Designing a nanobody against the UPF0102 protein COU86_00570

The target is COU86_00570, a UPF0102 family protein from Candidatus Roizmanbacteria, or possibly one domain of it. The site is a helical face, flanked by strand residues and a loop near the C-terminus.

Target sequence: MGKNNLVTGKIGENLSASYLIDHGFEIINRNFYSRWGEIDLIAKKDNKVYFFEVKTRIGTDKGQPYEAVNYYKLIGLKRAINYYLLKNKLNDCKLSLEIISVELNSDKSLKKLKIYQGPEMR

Starting nanobody, 114 residues: QVQLQESGGGLVQAGGSLRLSCAASGSISSSDMMGWYRQAPGKQREFVAISDDKYTVYAGSVKGRFTISRDNAKNTVYLQMNSLEPEDTAVYYCNVLINIQKYWGQGTQVTVSA

Modelled complex:
Amino acid sequence: MGKNNLVTGKIGENLSASYLIDHGFEIINRNFYSRWGEIDLIAKKDNKVYFFEVKTRIGTDKGQPYEAVNYYKLIGLKRAINYYLLKNKLNDCKLSLEIISVELNSDKSLKKLKIYQGPEMR
Amino acid sequence: QVQLQESGGGLVQAGGSLRLSCAASGSISSSDMMGWYRQAPGKQREFVAISDDKYTVYAGSVKGRFTISRDNAKNTVYLQMNSLEPEDTAVYYCNVLINIQKYWGQGTQVTVSA
Repeated sequence: MGKNNLVTGKIGENLSASYLIDHGFEIINRNFYSRWGEIDLIAKKDNKVYFFEVKTRIGTDKGQPYEAVNYYKLIGLKRAINYYLLKNKLNDCKLSLEIISVELNSDKSLKKLKIYQGPEMR
Repeated sequence: QVQLQESGGGLVQAGGSLRLSCAASGSISSSDMMGWYRQAPGKQREFVAISDDKYTVYAGSVKGRFTISRDNAKNTVYLQMNSLEPEDTAVYYCNVLINIQKYWGQGTQVTVSA
């Protein structure tokens, strides 16, 4: 993977945080690390806790590698989310896992930012 | 606490240039994302340009005409606006995102006449 994708992920995360704040979310944590994985952004809105995974892409080539990486990441992410909820005494709150897709053109101008419903958390 | 103050707005004819400045008071790291947004009458505030210590991102409508830059010694961010068009008319706002908090300036009016 290129270092370009990693650095692009950082600016995509900041764009996502800015977008969430502008749309009424209160961000309560970023880059929450645990031994089970990392949660990119955690926010509250309308008495609900949201966990966001940020995906940033440059250009239009067939991207892809969604299923294998996402599957194992999702297992860790669910464990990290449960840990976060326990640590912060949020076990009774409504919650959602969502994906923020940030697309940049090759010249790094913003092409699209969109939020998708993630897997059901139960 | 961070406070932001914009300056440099005004009236300019199409094709002209303006340079906006935004001075920040308080603690801002060079790695914090600073930027410019704008709001035209009757429209939602829209992204114009942002920068941190490594990368700059522009809205497509201003790429090639606007340049964001920073002077970290002065805690100041600038927006150089060239080839201005009437549709660039708006109140321009400076902001900074520090971790989970976003701070805004009061805005400066830019008016581009035909």

Numbering runs sequentially along each chain and follows no antibody scheme. Every structure here is predicted, and every binding outcome is computed from those structures rather than measured.

At the start, the binder's CDR2 lies across the target's helix at Val7, Ile11 and Leu15 and reaches its loop from Lys108 to Leu110. CDR3 covers the helix from Asn14 to Asp22, along with strand residues Ile27 and Arg30. Each mutant is made from the best design so far, the incumbent, and compared with it. Replacements always refer to the binder.

1. Suppose we can afford only mutants that improve binding: does Ile100→Thr/Gln101→Lys qualify? It does; predicted binding goes up. In CDR3, threonine rests against the target's Ile27 and Arg30 just as isoleucine did. Glutamine had no steady contact, and lysine only brushes the target's Ile21. A more polar surface may suit this edge, but the contacts hardly explain the gain, and neither replacement can claim it alone. Both are carried forward.

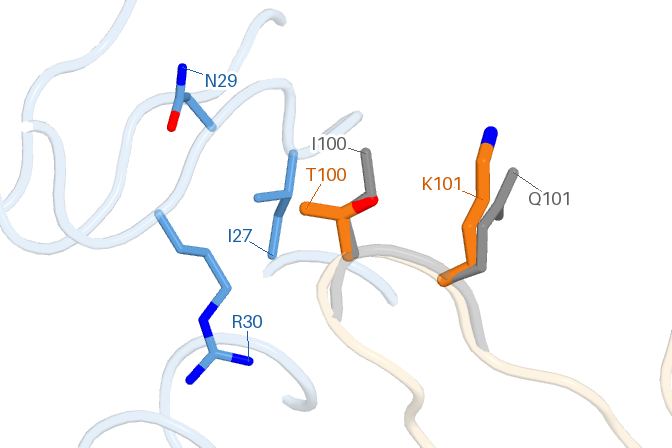
Ile100→Thr/Gln101→Lys near the target's Ile27, Asn29 and Arg30, with old side chains gray, new ones orange and target residues blue. Throughout, dashed lines are the polar contacts of just the one model drawn; the discussion ignores those that don't recur across predictions.

2. Does the Lys102→Glu mutant bind more tightly than the incumbent? No; predicted binding is far weaker. This CDR3 lysine lies along the target's Ser18 and Ile21, hydrogen-bonds to Ser18 and forms a salt bridge with Asp22. With glutamate, the binder cannot be placed reliably. An acid facing Asp22 presumably turns attraction into repulsion, so lysine stays.

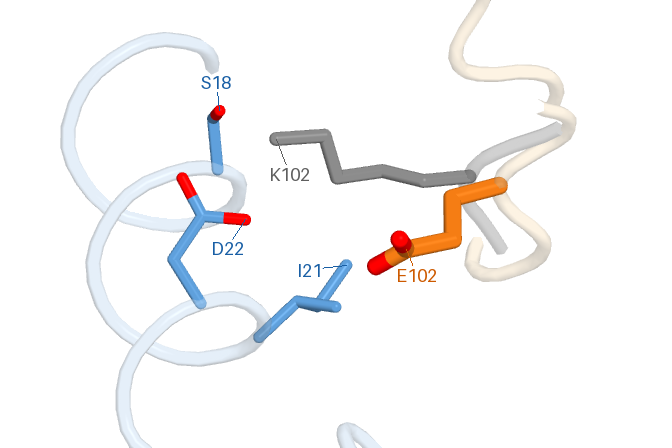
Lys102→Glu, laid onto the incumbent's pose, with the target's Ser18, Ile21 and Asp22.

3. Is Ser31→Leu/Tyr58→Phe worth making? Not for binding; no real change is expected. Ser31 in CDR1 only grazes the target's Lys10, and leucine makes no steady contact. Tyr58 in CDR2 hydrogen-bonds to the target's Leu110 backbone to backbone, which phenylalanine does equally well without the hydroxyl. Small shifts around the target's Ile11 and Asn14 bring no net benefit, and the incumbent stands.

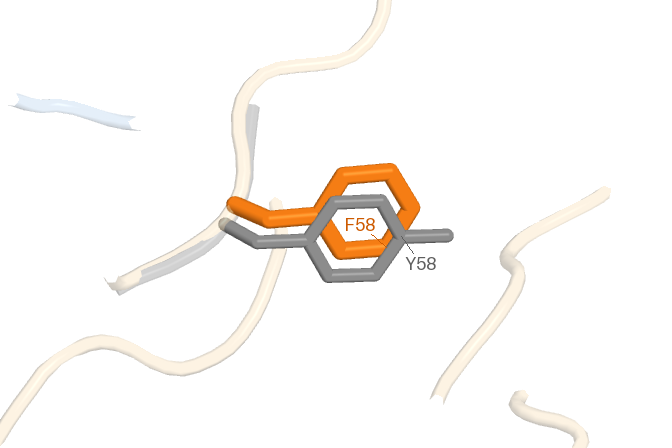
Tyr58→Phe, with no target residue close enough to be drawn.

4. Does the binder bind the target better with Tyr55→Glu? Yes, better, by prediction. In the incumbent this CDR2 tyrosine touches the target's Ile11, and glutamate keeps that contact. The target's Lys108 is nearby, so a negative charge may be welcome, although this model shows no steady salt bridge to confirm it. Glu55 joins the incumbent.

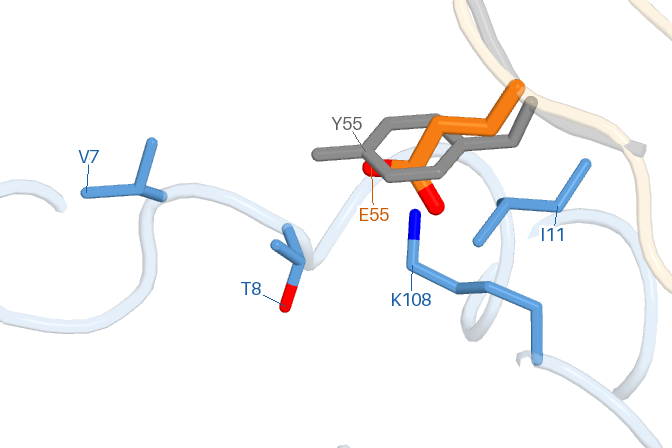
Tyr55→Glu with the target's Val7, Thr8, Ile11 and Lys108.

5. If only gains earn a place, does Glu55→Leu earn one? It doesn't; predicted binding falls sharply. Leucine touches more of the target, adding Val7 and Lys108 to Ile11, and the binder's Lys54 and Val57 gain contacts too. Yet the binder's Tyr58 loses its backbone hydrogen bond to the target's Lys108. Glutamate outperforms both tyrosine and leucine, which suggests that charge matters more here than nonpolar contact, and it stays.

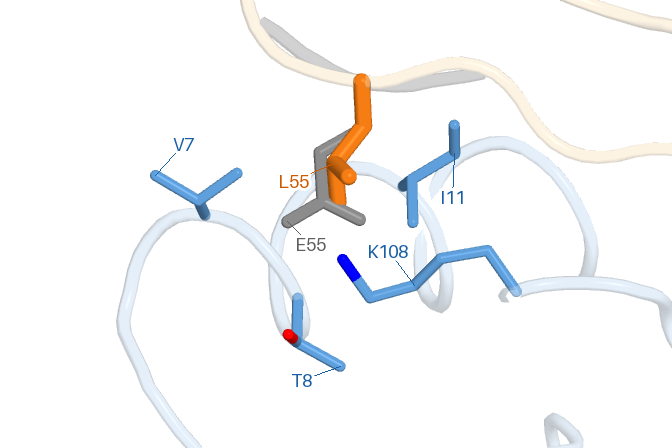
Glu55→Leu with the target's Val7, Thr8, Ile11 and Lys108.

6. Is the target held more tightly by the Glu55→Tyr/Lys102→Gln mutant? No; computed binding is much weaker, and the binder's placement becomes uncertain. Restoring tyrosine undoes an earlier gain, while neutral glutamine cannot form a salt bridge with the target's Asp22. Earlier designs dock well with Tyr55, so glutamine is the likelier cause of the uncertain placement. Neither is kept.

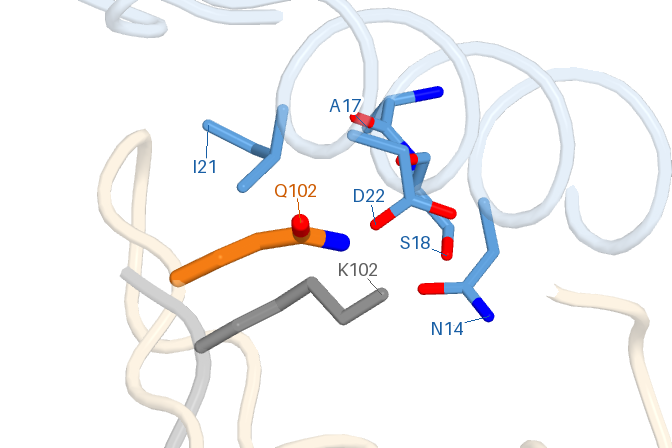
Lys102→Gln with the target's Asn14, Ala17, Ser18, Ile21 and Asp22.

7. What about Val57→Phe: is it worthwhile? Probably not; binding is predicted to drop steeply. This CDR2 valine nestles among the target's Ile11, Leu15, Leu104 and Leu110, a hydrophobic patch where helix, strand and loop meet. Phenylalanine is hydrophobic too, but yields no trustworthy complex. Its ring is probably too large for the space, and valine remains.

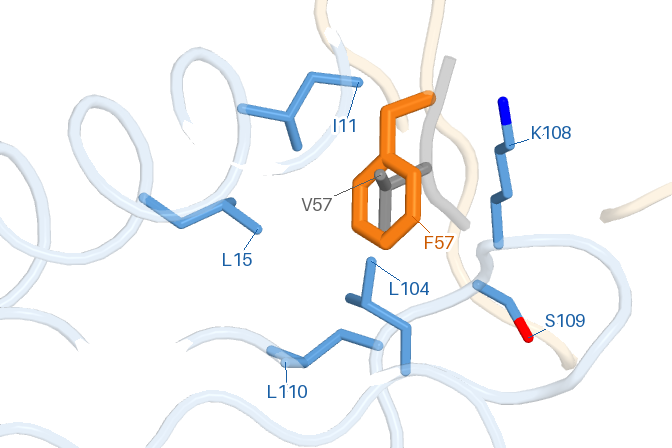
Val57→Phe with the target's Ile11, Leu15, Leu104 and Lys108 to Leu110.

8. Does the binder do better with Ser31→Pro/Leu97→Ile? No, far worse in the prediction. Position 31 has no steady contact before or after. In CDR3, Leu97 lies against the target's Asn14, whereas isoleucine meets Ser18 instead. New hydrogen bonds from the binder's Asp32 and Asp52 to the helix do not compensate. Proline may constrain CDR1, or isoleucine's branching may spoil the fit; we cannot tell which, and both are dropped.

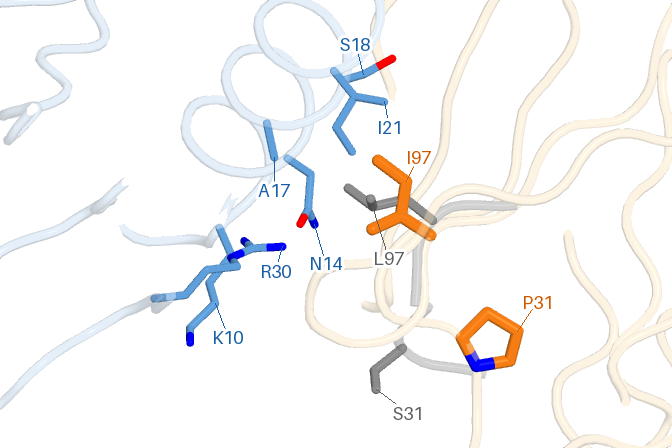
Ser31→Pro/Leu97→Ile with the target's Lys10, Asn14, Ala17, Ser18, Ile21 and Arg30.

9. On a budget that covers only improvements, does Tyr58→Ser/Thr100→Met qualify? It doesn't; predicted binding is flat. Serine keeps the backbone hydrogen bond to the target's Leu110 but loses the incumbent's bond to Lys108. Methionine extends threonine's reach to the target's Ile28 and Asn29, and the binder's Lys63 trades a hydrogen bond for a salt bridge with the target's Asp107. These changes may cancel or may each matter little. The incumbent stays.

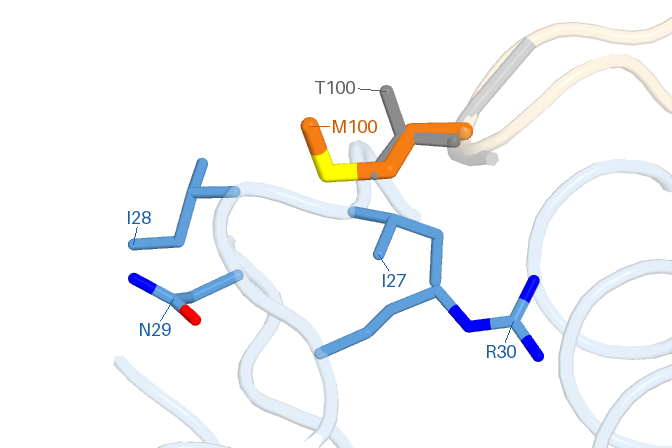
Thr100→Met with the target's Ile27, Ile28, Asn29 and Arg30.

10. Does the Tyr58→Gln/Lys102→Trp mutant grip more tightly than the incumbent? No; modelled binding is far weaker, with no dependable docking. Position 58 binds through its backbone and has tolerated phenylalanine and serine. Suspicion therefore falls on tryptophan, which puts a bulky, uncharged ring where lysine pairs with the target's Asp22. The pair is set aside.

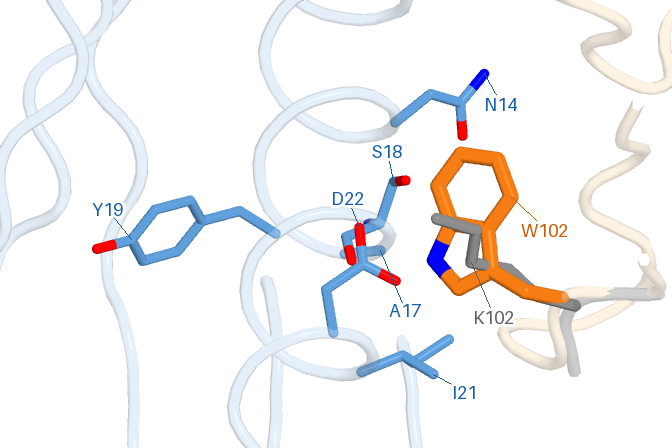
Lys102→Trp, laid onto the incumbent's pose, with the target's Asn14, Ala17, Ser18, Tyr19, Ile21 and Asp22.

11. Would Tyr58→Lys/Thr100→Ala be worth having? Not for binding, which is expected to stay level. Lysine preserves the backbone bonds to the target's Lys108 and Leu110 and also touches Ser109. Alanine still meets the target's Ile27 but falls short of Arg30, and the binder's Lys63 loses its hydrogen bond to the target's Asp107. Both positions seem permissive, and we keep the incumbent.

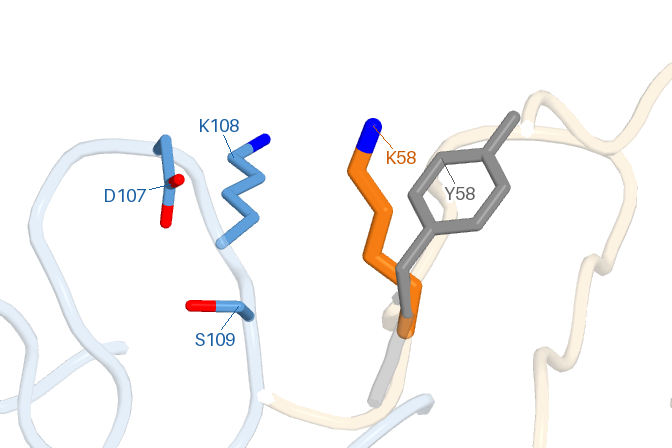
Tyr58→Lys with the target's Asp107, Lys108 and Ser109.

12. Is binding better with Thr100→Ile/Lys102→Arg? No, it is predicted to be much worse, and no convincing complex emerges. The starting design docks with Ile100 against the target's Ile27 and Arg30, so arginine is the main suspect. It keeps the positive charge, but its broad, flat tip may not fit between the target's Ser18 and Asp22 as lysine's small amino group does. Neither replacement is kept.

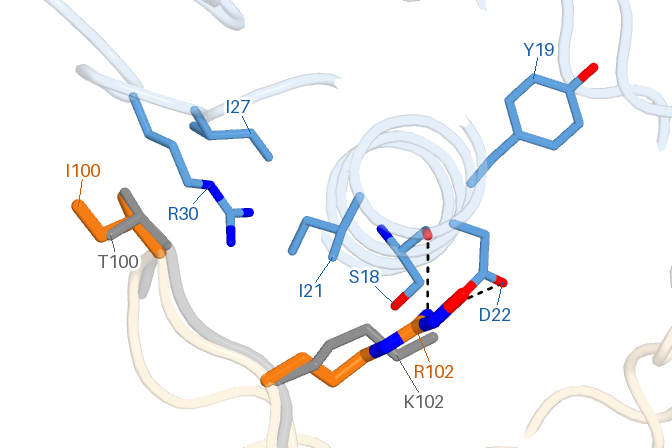
Thr100→Ile/Lys102→Arg with the target's Ser18, Tyr19, Ile21, Asp22, Ile27 and Arg30.

13. If we pay only for stronger binding, does Thr56→Pro/Val57→Asn make the cut? It doesn't; predicted binding goes far down, and the model cannot settle the binder on the target. Thr56 only skims the target's Lys108, but proline could distort the CDR2 backbone. Asparagine brings a polar amide into the hydrophobic patch that valine fills. Either could be responsible, and both are discarded.

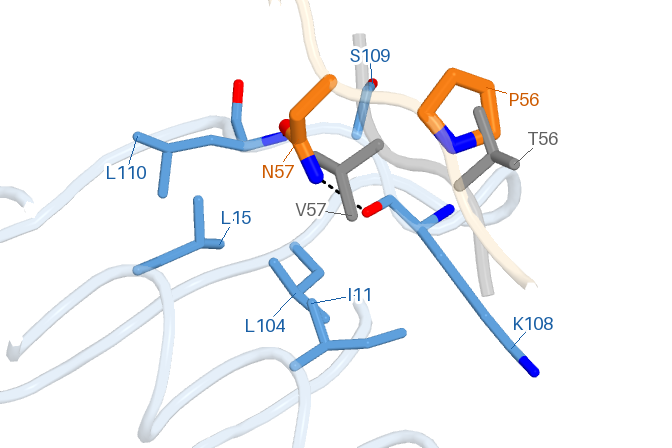
Thr56→Pro/Val57→Asn with the target's Ile11, Leu15, Leu104 and Lys108 to Leu110.

14. Does the Val57→Ala mutant bind more tightly than the incumbent? No; predicted binding is far weaker, and the docking is again unreliable. A lone methyl group probably leaves a gap among the target's Ile11, Leu15, Leu104 and Leu110. With a larger and a smaller side chain each losing on its own, this patch appears to select for size as well as hydrophobicity. Valine stays.

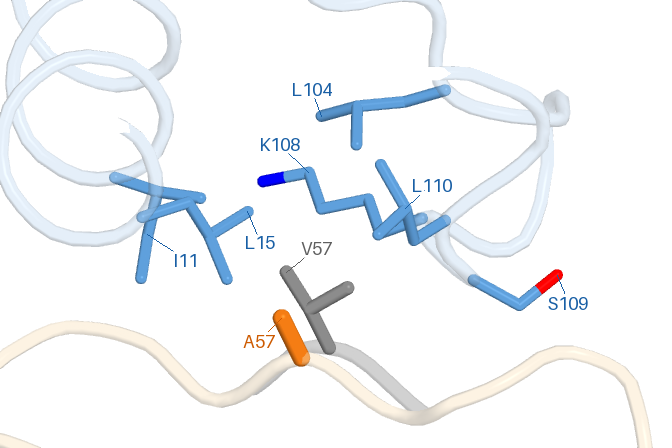
Val57→Ala with the target's Ile11, Leu15, Leu104 and Lys108 to Leu110.

15. Is there anything to gain from Met33→Tyr/Thr100→Val? Probably not; a large fall in binding is predicted, with no secure placement. Met33 in CDR1 rests on the target's Asn14, where a rigid ring may not fit as flexible methionine does. Valine resembles threonine in shape, and position 100 has accepted varied side chains, so tyrosine is the likelier cause, though it is not tested alone. The incumbent stands.

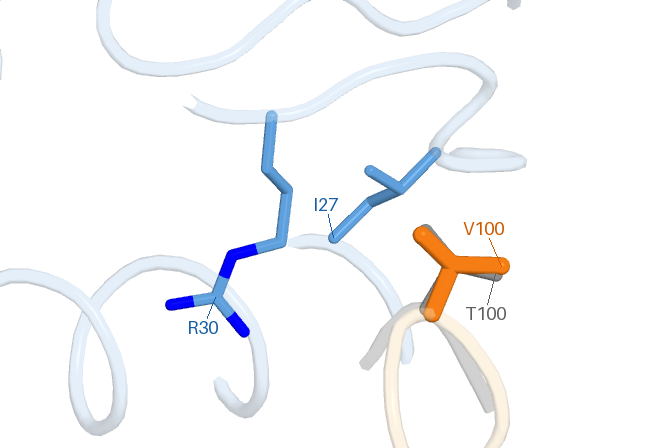
Thr100→Val with the target's Ile27 and Arg30.

16. Does the binder bind better with Ser31→Asp/Thr56→Asn? No, about the same, as computed. Aspartate forms a salt bridge with the target's Lys10, where serine had no steady contact. Asparagine, like threonine, only skims the target's Lys108, and the binder's Lys54 gains contact with the target's Val7. A salt bridge at the rim may repay little more than the cost of shedding water. Neither replacement is adopted.

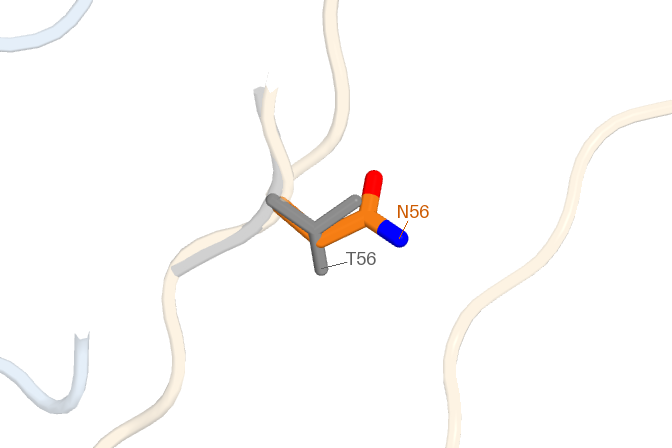
Thr56→Asn, with no target residue near enough to be drawn.

17. With room only for improvements, does Ser29→Leu/Asp52→Ile qualify? It does; predicted binding rises greatly. Position 29 in CDR1 has no steady contact either way. In CDR2, Asp52 only grazes the target's Lys10, Ile11 and Asn14, whereas isoleucine settles against Lys10 and Asn14. The binder's Asp53 now forms a salt bridge with that lysine. The binder's Met33 gains contact with the target's Leu15, while Phe47 loses it and Ile50 leaves the target's Ile11. Exchanging a poorly engaged charge for a nonpolar group plausibly seats CDR2 better, but Leu29 may contribute indirectly. Both are carried forward.

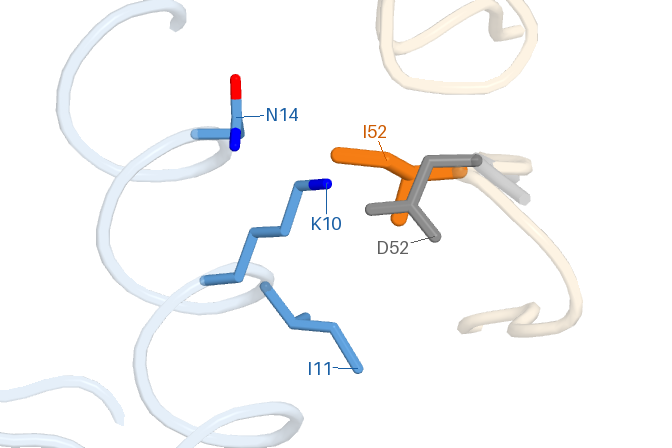
Asp52→Ile with the target's Lys10, Ile11 and Asn14.

18. Does Tyr58→Phe, on its own, bind more tightly than the new incumbent? No, predicted binding is essentially unchanged. The backbone hydrogen bonds to the target's Lys108 and Leu110 persist, so the hydroxyl appears dispensable. Tyrosine is retained.

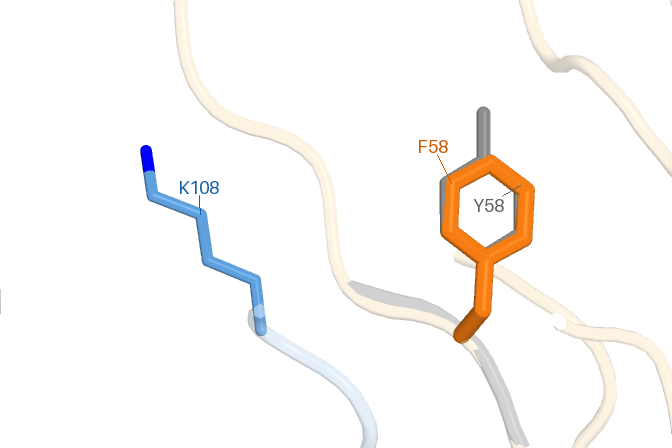
Tyr58→Phe with the target's Lys108.

The best design overall is mutant 17, which carries Ser29→Leu/Asp52→Ile/Tyr55→Glu/Ile100→Thr/Gln101→Lys. Its modelled interface is confident, and it is predicted to bind far better than the start.

Final nanobody: QVQLQESGGGLVQAGGSLRLSCAASGSILSSDMMGWYRQAPGKQREFVAISIDKETVYAGSVKGRFTISRDNAKNTVYLQMNSLEPEDTAVYYCNVLINTKKYWGQGTQVTVSA

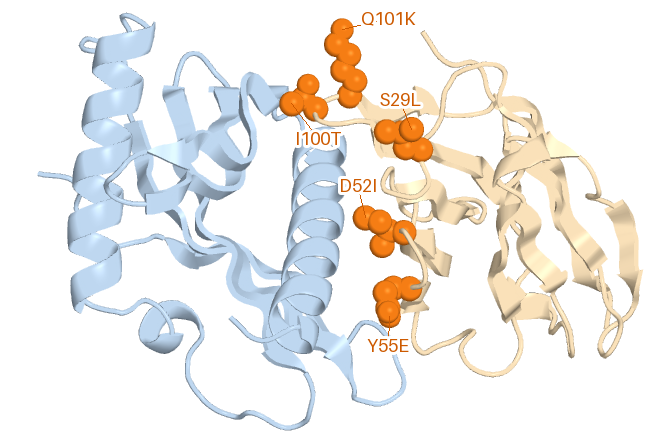
The whole final complex, with the target pale blue, the binder pale orange and side chains that differ from the start as orange spheres.

So what does this target want from a binder? The predictions favor lysine at 102, engaging the target's Ser18, Ile21 and Asp22, and valine at 57, beside the target's Leu110. Every mutant that alters either does far worse. They favor glutamate at 55, which in the final model forms a salt bridge with the target's Lys108, and isoleucine at 52, tested only alongside Leu29, against the target's Lys10 and Asn14.

Further support comes from the binder's Met33 and Leu97 at the target's Asn14, and from hydrogen bonds joining the binder's Tyr37 to the target's Ser18 and the backbone of Asn99 to the target's Arg30. Position 58 works through its backbone and, like 100, accepts varied side chains.

The predictions argue against charge reversal at 102, a change of size at 57 and leucine at 55. Less certainly, because they come paired with other replacements, they disfavor arginine at 102, tyrosine at 33, isoleucine at 97 and proline at 31 or 56. Extra contacts alone do not ensure better predicted binding; the size and charge of a side chain must suit its place.